User: The target is Probable endonuclease 4.

Target sequence: MLIGSHVSSTDPLAAAEVEGADVVQIFLGNPQSWKAPTLRSDADVLKATALPVYVHAPYLINVASANSRVRIPSRKILQQTCDAAADIGAAAVVVHGGYVADDNDLEDGFQRWRKALDQLQTDVPVYLENTAGGDHAMARRFDTIARLWDVIGETGIGFCLDTCHAWAAGEGLIHVVDRIKAITGRIDLVHCNDSKDEAGSGRDRHANLGSGQIDAELLVAAVKVAGAPVICETAEEGRKDDIAFLREKTSG

Starting binder: MELDLENISDEEEQEMDELTTEAFAIFYERHPHIALGDPDEESPYQRLTNEEKDEIFDIYDELAQ

Structure prediction before any mutation:
């Protein structure tokens, strides 16, 4: 099982060695910017490595938005992120589902997602990640994800399960992998994060594994049942221990 | 209010990014408690509610006029 973390993009291979990571995730640029990712001087090294590298797309992306000044740039930066991910040989791009305003119909957001995916031209896999909060988020609650998947599932988009986000959404983690696989048919990546907040809080505050509110056995069970690569998006000072904990619990 | 933006030029992209940066600055000036954030968190946009994110893009739309 591949177990690793989200690391600084400065030298992700060195970070992986320090943390004992079998896989890494990085941003290719400023996650709060519309600017295209810049060319990396180490792109050929990253492309040649056996270490899988995942790319997290910018947080500003909201392809579901009714606001064209958000929606259209979101499509552009998603394409550019996928192009830059291909240049470094990334295993996939992870993107948040976004949201619509409270007065918008969720179905319109689903159709905007479908349009974005139909326009996207890439051979790099794209995984949609569940998010923590908001009543009109595209991919927060599992019943909403089911409705979204009725619209976009045939595009072949993958799924990234974030354990903190599912906890924050009030979905809980008991049998979480089976519950989401019944909807999406797949889990391609797990973001394994503990939470500083109570179940159902809607808050996206990650904790190192065992230092938050989630029973660590639920985190381990989700990882084992998913059988997909695992990324900890936790604080740097605890990530080596997080990886070691998961590796010990999933060994066998 | 859909713009005819099948393709956004590099110059338009830069202008949009500058306006977004200014909108963030205005938002945090209005909400100084959010600007301080949780000292253990490094990604302030990610922790905003969808209503707070919409306020940023309302400011952005005003700046873009």

All structures and binding outcomes here are computed predictions, not measurements.

Rate F24Q in the binder as positive, negative or null for predicted affinity.

Advisor: Null, most likely. F24, in the binder's first helix, rests against target L60, while glutamine only grazes L60 and Q32. The ring appears replaceable here, but the starting sequence remains the working design.

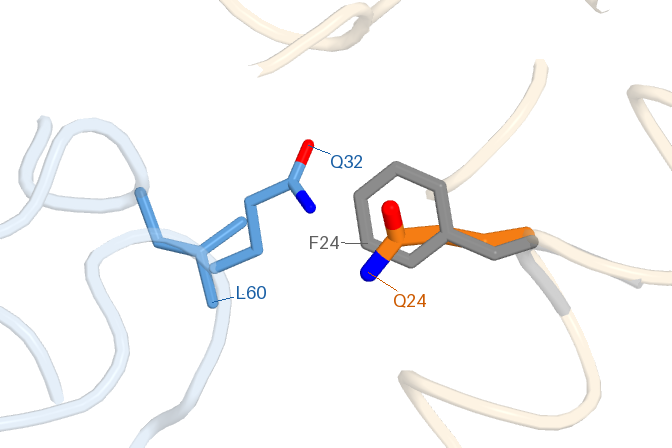
F24Q beside target Q32 and L60, with the old side chain gray, the new one orange and target residues blue. These views use one predicted model apiece and draw its polar contacts as dashes; a bond that most other predictions lack is treated as absent in the text.

User: I'm deciding whether to order K53F. Is it predicted to bind better or worse than the working design?

Advisor: Much worse. K53, in the binder's second helix, lies against target Y99. With phenylalanine, the binder cannot be placed reliably. Perhaps a rigid ring fits poorly where a flexible, charged chain lay.

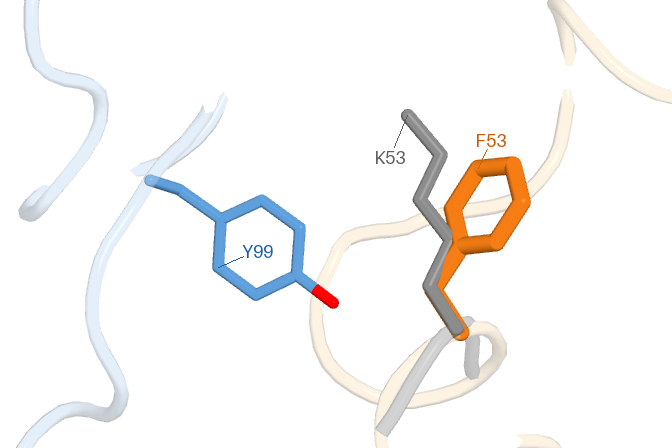
K53F near target Y99, with the variant laid onto the earlier design's pose.

User: How would binding shift with Y45R?

Advisor: It is predicted to weaken sharply. Y45, in the loop between the binder's helices, nestles against target Q32, Y59 and L60, and its backbone hydrogen-bonds to Q32. Arginine leaves no trustworthy pose, suggesting that this partly hydrophobic patch suits an aromatic ring better than a charge.

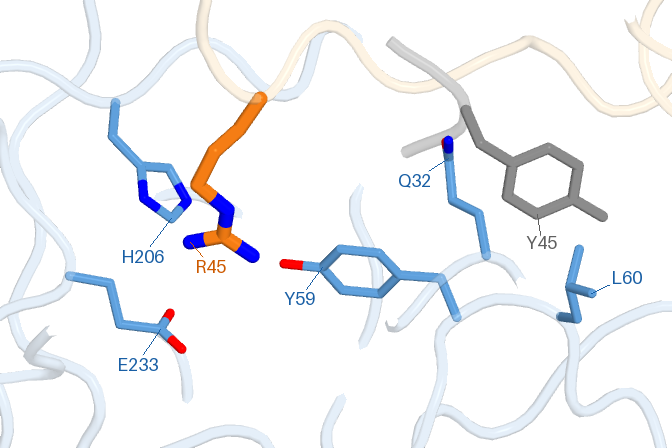
Y45R laid onto the earlier design's pose, with target Q32, Y59, L60, H206 and E233.

User: Could E51R weaken the interaction?

Advisor: Unlikely; predicted binding stays similar. E51, in the second helix, sits near the like-charged target D102. Arginine removes that possible repulsion but hardly reaches D102, which may be why it gains nothing. E51 stays.

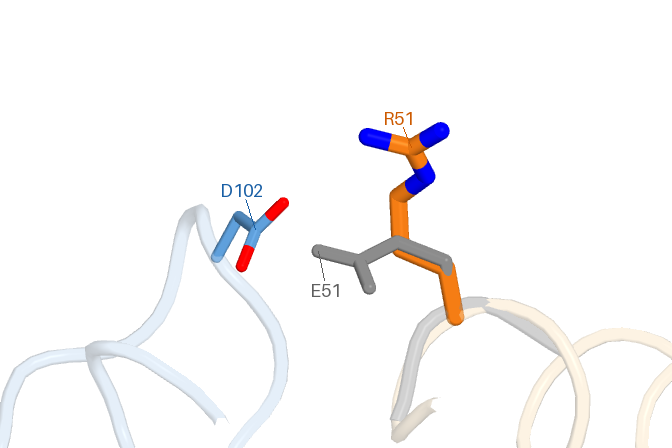
E51R near target D102.

User: Rate D54L for affinity.

Advisor: Null, by prediction. D54, in the second helix, touches and hydrogen-bonds to target Y99. Leucine gives up the bond, keeps the contact and reaches target A101, plausibly an even trade. It is not carried forward.

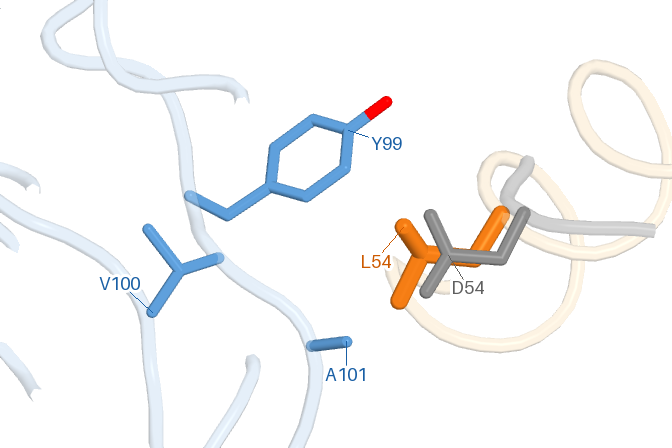
D54L with target Y99, V100 and A101.

User: Would F57A bind better or worse than the working design?

Advisor: Far worse, according to the prediction. F57, in the second helix, presses against target W34 and V70. With alanine the binder's placement becomes uncertain, probably because a methyl group cannot fill that hydrophobic space.

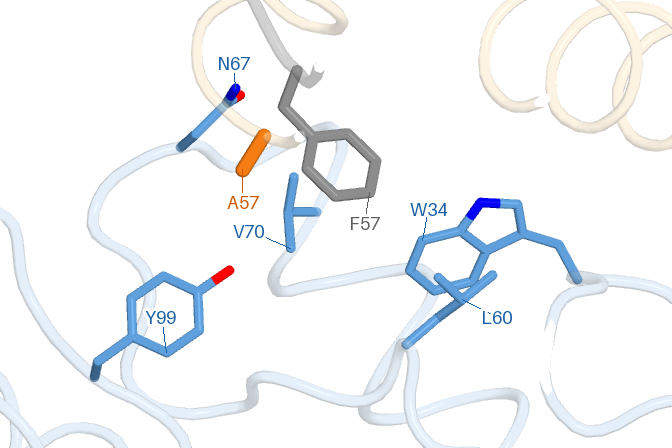
F57A with target W34, L60, N67, V70 and Y99.

User: What would I8M do to binding?

Advisor: Predicted binding hardly moves. I8, in the loop before the first helix, contacts target I72, P73 and K76, with a backbone hydrogen bond to K76. Methionine merely brushes K76, while binder L5 gains contact with target R69. That may compensate, but I8 stays.

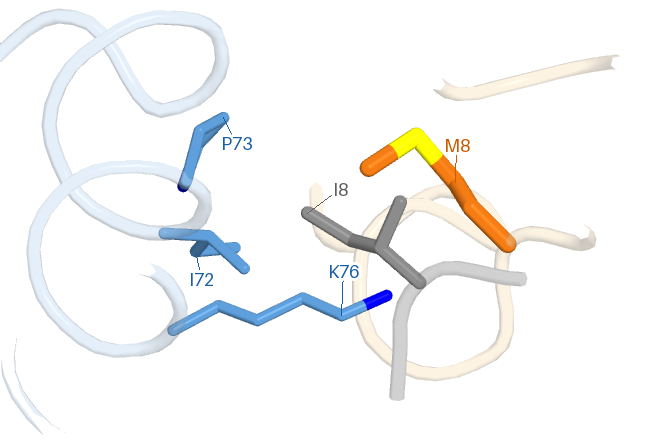
I8M with target I72, P73 and K76.

User: Could S43K weaken the interaction?

Advisor: Unlikely; it is predicted to strengthen it. S43, in the binder's central loop, touches target Y59, whereas lysine makes no lasting contact. Nearby, binder R47 now meets target D204 and hydrogen-bonds to its backbone. Binder Q46 loses its hydrogen bond to D204, and binder D40 its salt bridge to target K196. The benefit therefore seems indirect, perhaps from the loop settling differently. S43K enters the working design.

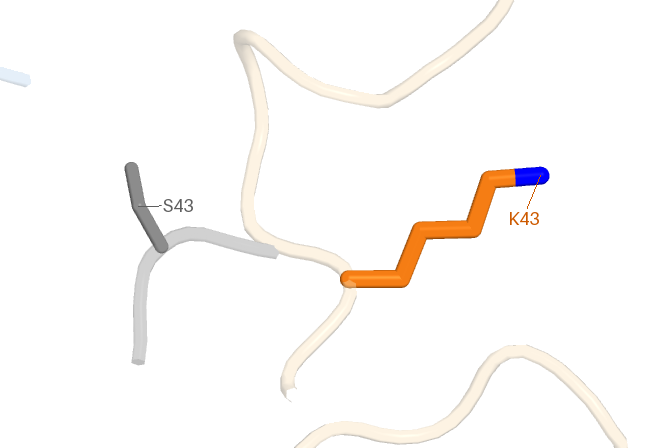
S43K, with the old binder laid onto the new pose and no target residue close enough to draw.

User: Is E42D positive, negative or null for affinity?

Advisor: Most likely null in the prediction. Neither acid makes steady contact with the target from this central loop position, and the charge is unchanged. The working design keeps E42.

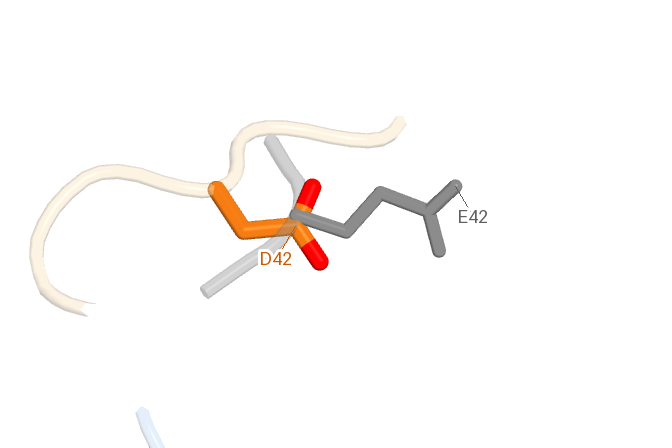
E42D, with no target residue close enough to draw.

User: If I order N50F, should I expect better or worse binding?

Advisor: Expect much worse. N50, in the second helix, touches target Y99. Phenylalanine keeps that contact and adds target G134, H136 and A137, while binder E13 loses a hydrogen bond to the backbone of target A36. The ring may crowd the neighboring target loop, so extra contact need not mean a better fit.

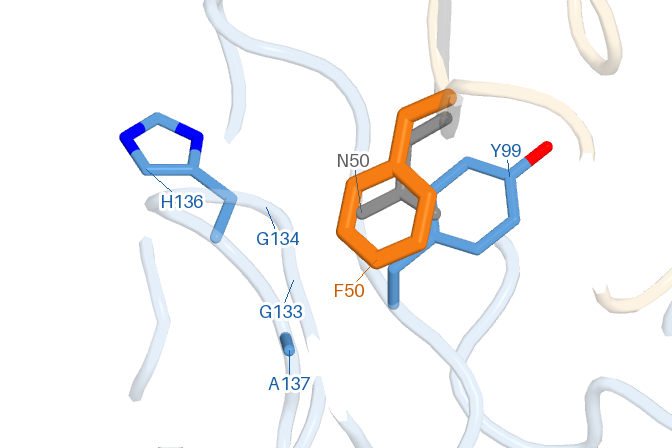
N50F with target Y99, G133, G134, H136 and A137.

User: How would binding shift with N50A in the next step?

Advisor: It is predicted to stay about level. Alanine keeps target Y99, reaches G134 and A137, and allows a backbone-to-backbone hydrogen bond with G133. Binder T49 and E51 also meet that loop, but binder D54 loses its hydrogen bond to Y99. A small residue seems to fit, without net gain, so N50 stays.

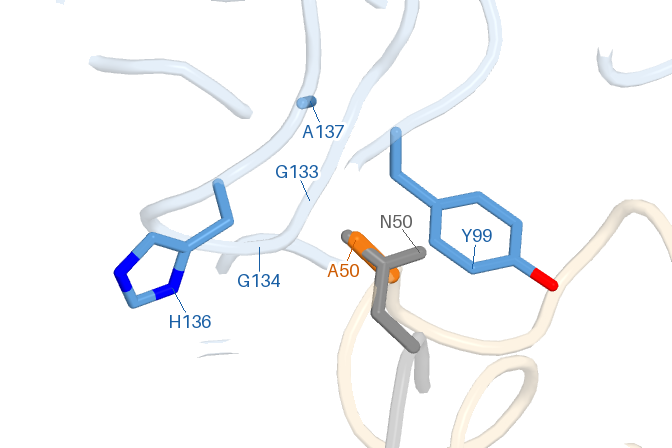
N50A with target Y99, G133, G134, H136 and A137.

User: Could I8E weaken the interaction?

Advisor: Yes, it is predicted to. In the working design, I8 lies against target P73 and K76, with its backbone bond to K76. Glutamate only skims K76 and forms no salt bridge. Methionine lost similar contacts yet was tolerated, so the cost may come from putting a charge in a hydrophobic residue's place.

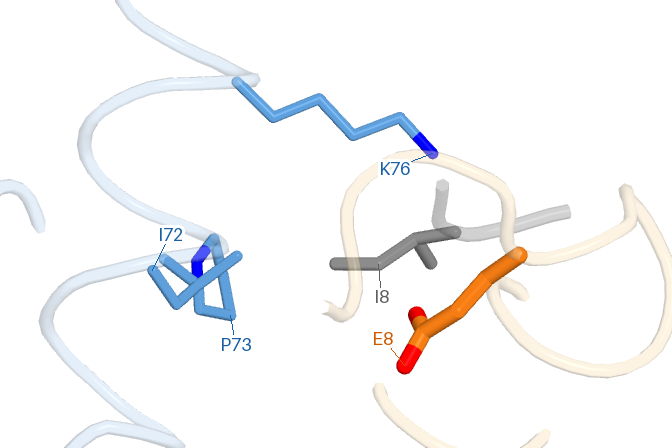
I8E with target I72, P73 and K76.

User: How do you rate F24L?

Advisor: Strongly negative for predicted affinity. Leucine loses the ring's contact with target L60 and scarcely reaches Q32, and binder E13 leaves target W34. Glutamine gave up much the same at an earlier step without harm, so the contacts do not explain this drop.

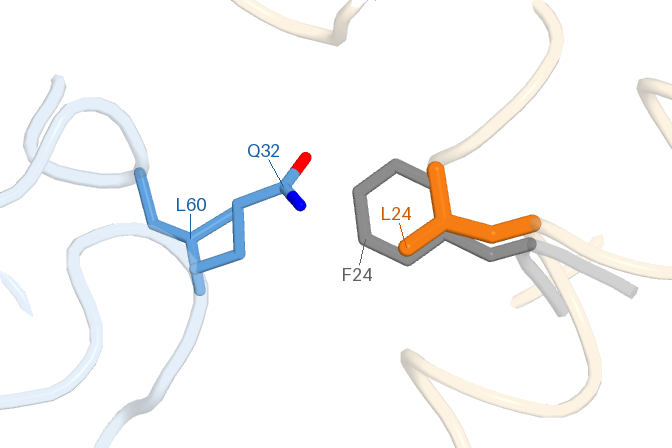
F24L with target Q32 and L60.

User: Would N50Y bind better or worse than the working design?

Advisor: The prediction is far worse. Tyrosine keeps asparagine's contact with target Y99 and adds A101, but binder D54 no longer rests against Y99. Together with phenylalanine and alanine, this suggests that the site has little room for a ring.

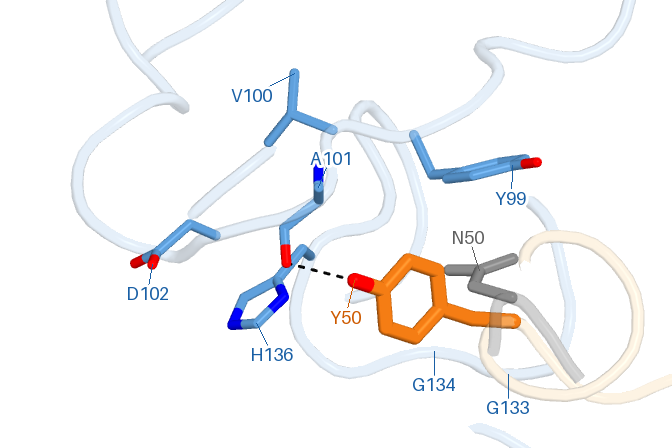
N50Y with target Y99 to D102, G133, G134 and H136.

User: How would binding respond to Q46D?

Advisor: It is predicted to weaken. Q46, in the central loop, touches target Y59. Aspartate does too, but brings a negative charge close to target D204, and repulsion is the likely cost.

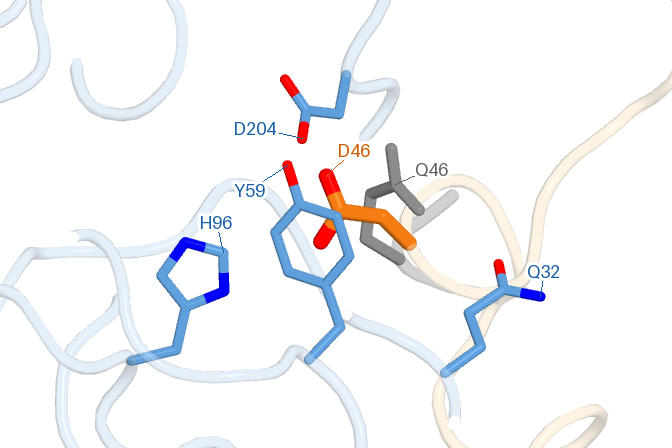
Q46D with target Q32, Y59, H96 and D204.

User: Might D17S weaken the interaction?

Advisor: Yes, predicted binding drops. D17, in the first helix, hydrogen-bonds to target S33 and the backbone of W34, and touches K35. Serine retains only K35, bonding to its backbone, and binder Q14 loses a hydrogen bond to K35. The shorter, neutral side chain apparently cannot hold this target loop as well.

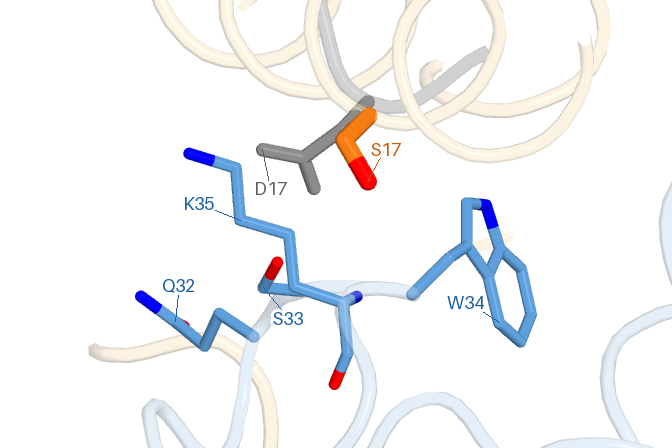
D17S with target Q32, S33, W34 and K35.

User: Rate E13M for affinity.

Advisor: Positive, by prediction. E13, in the first helix, touches target W34 and K35, hydrogen-bonds to the backbone of A36 and forms a salt bridge with K76. Methionine instead settles against W34, P73 and K76. Binder D10 takes over the salt bridge, and binder I8 and M16 gain contact with target I72 and R69, respectively. A flexible hydrophobic chain probably suits this patch, especially with a neighbor to pair with the lysine. E13M joins S43K in the working design.

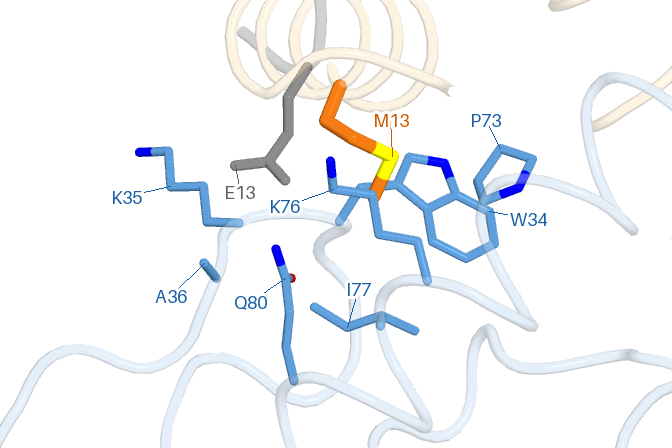
E13M with target W34, K35, A36, P73, K76, I77 and Q80.

User: On this working design, would N50F bind better or worse?

Advisor: Worse, as predicted here, though less severely than before. Where asparagine touches target Y99, the ring also meets G133, G134 and A137. Crowding remains a plausible cause, and N50 is kept.

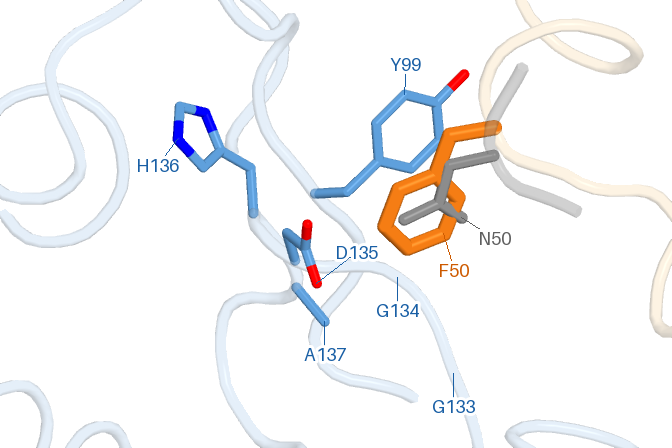
N50F with target Y99 and G133 to A137.

User: Which design comes out best, and what does this target want?

Advisor: The best carries S43K+E13M. It is predicted to bind far better than the start, with a confidently modelled interface.

Final sequence: MELDLENISDEEMQEMDELTTEAFAIFYERHPHIALGDPDEEKPYQRLTNEEKDEIFDIYDELAQ

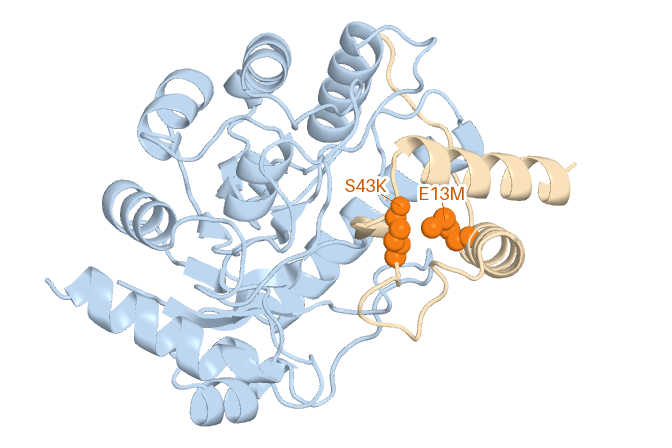
The final complex, with the target pale blue, the binder pale orange and side chains that differ from the start as orange spheres.

The predictions favor hydrophobic contact around target W34, from binder M13 and F57, and an aromatic Y45 against target Y59 and L60. They favor D17 for hydrogen bonds to the target's S33 and W34, and a hydrophobic residue at binder position 8, while binder D10 pairs with target K76. Beside target Y99, they favor K53 and a small residue at binder position 50. In the binder's central loop they favor K43, apparently indirectly, and a neutral Q46. Binder positions 42, 51 and 54 tolerate the substitutions tried.

In the binder, the predictions argue against rings at 50 or 53, acids at 8 or 46, arginine at 45, and shrinking D17 or F57. At position 24, keep phenylalanine or use glutamine, and avoid leucine.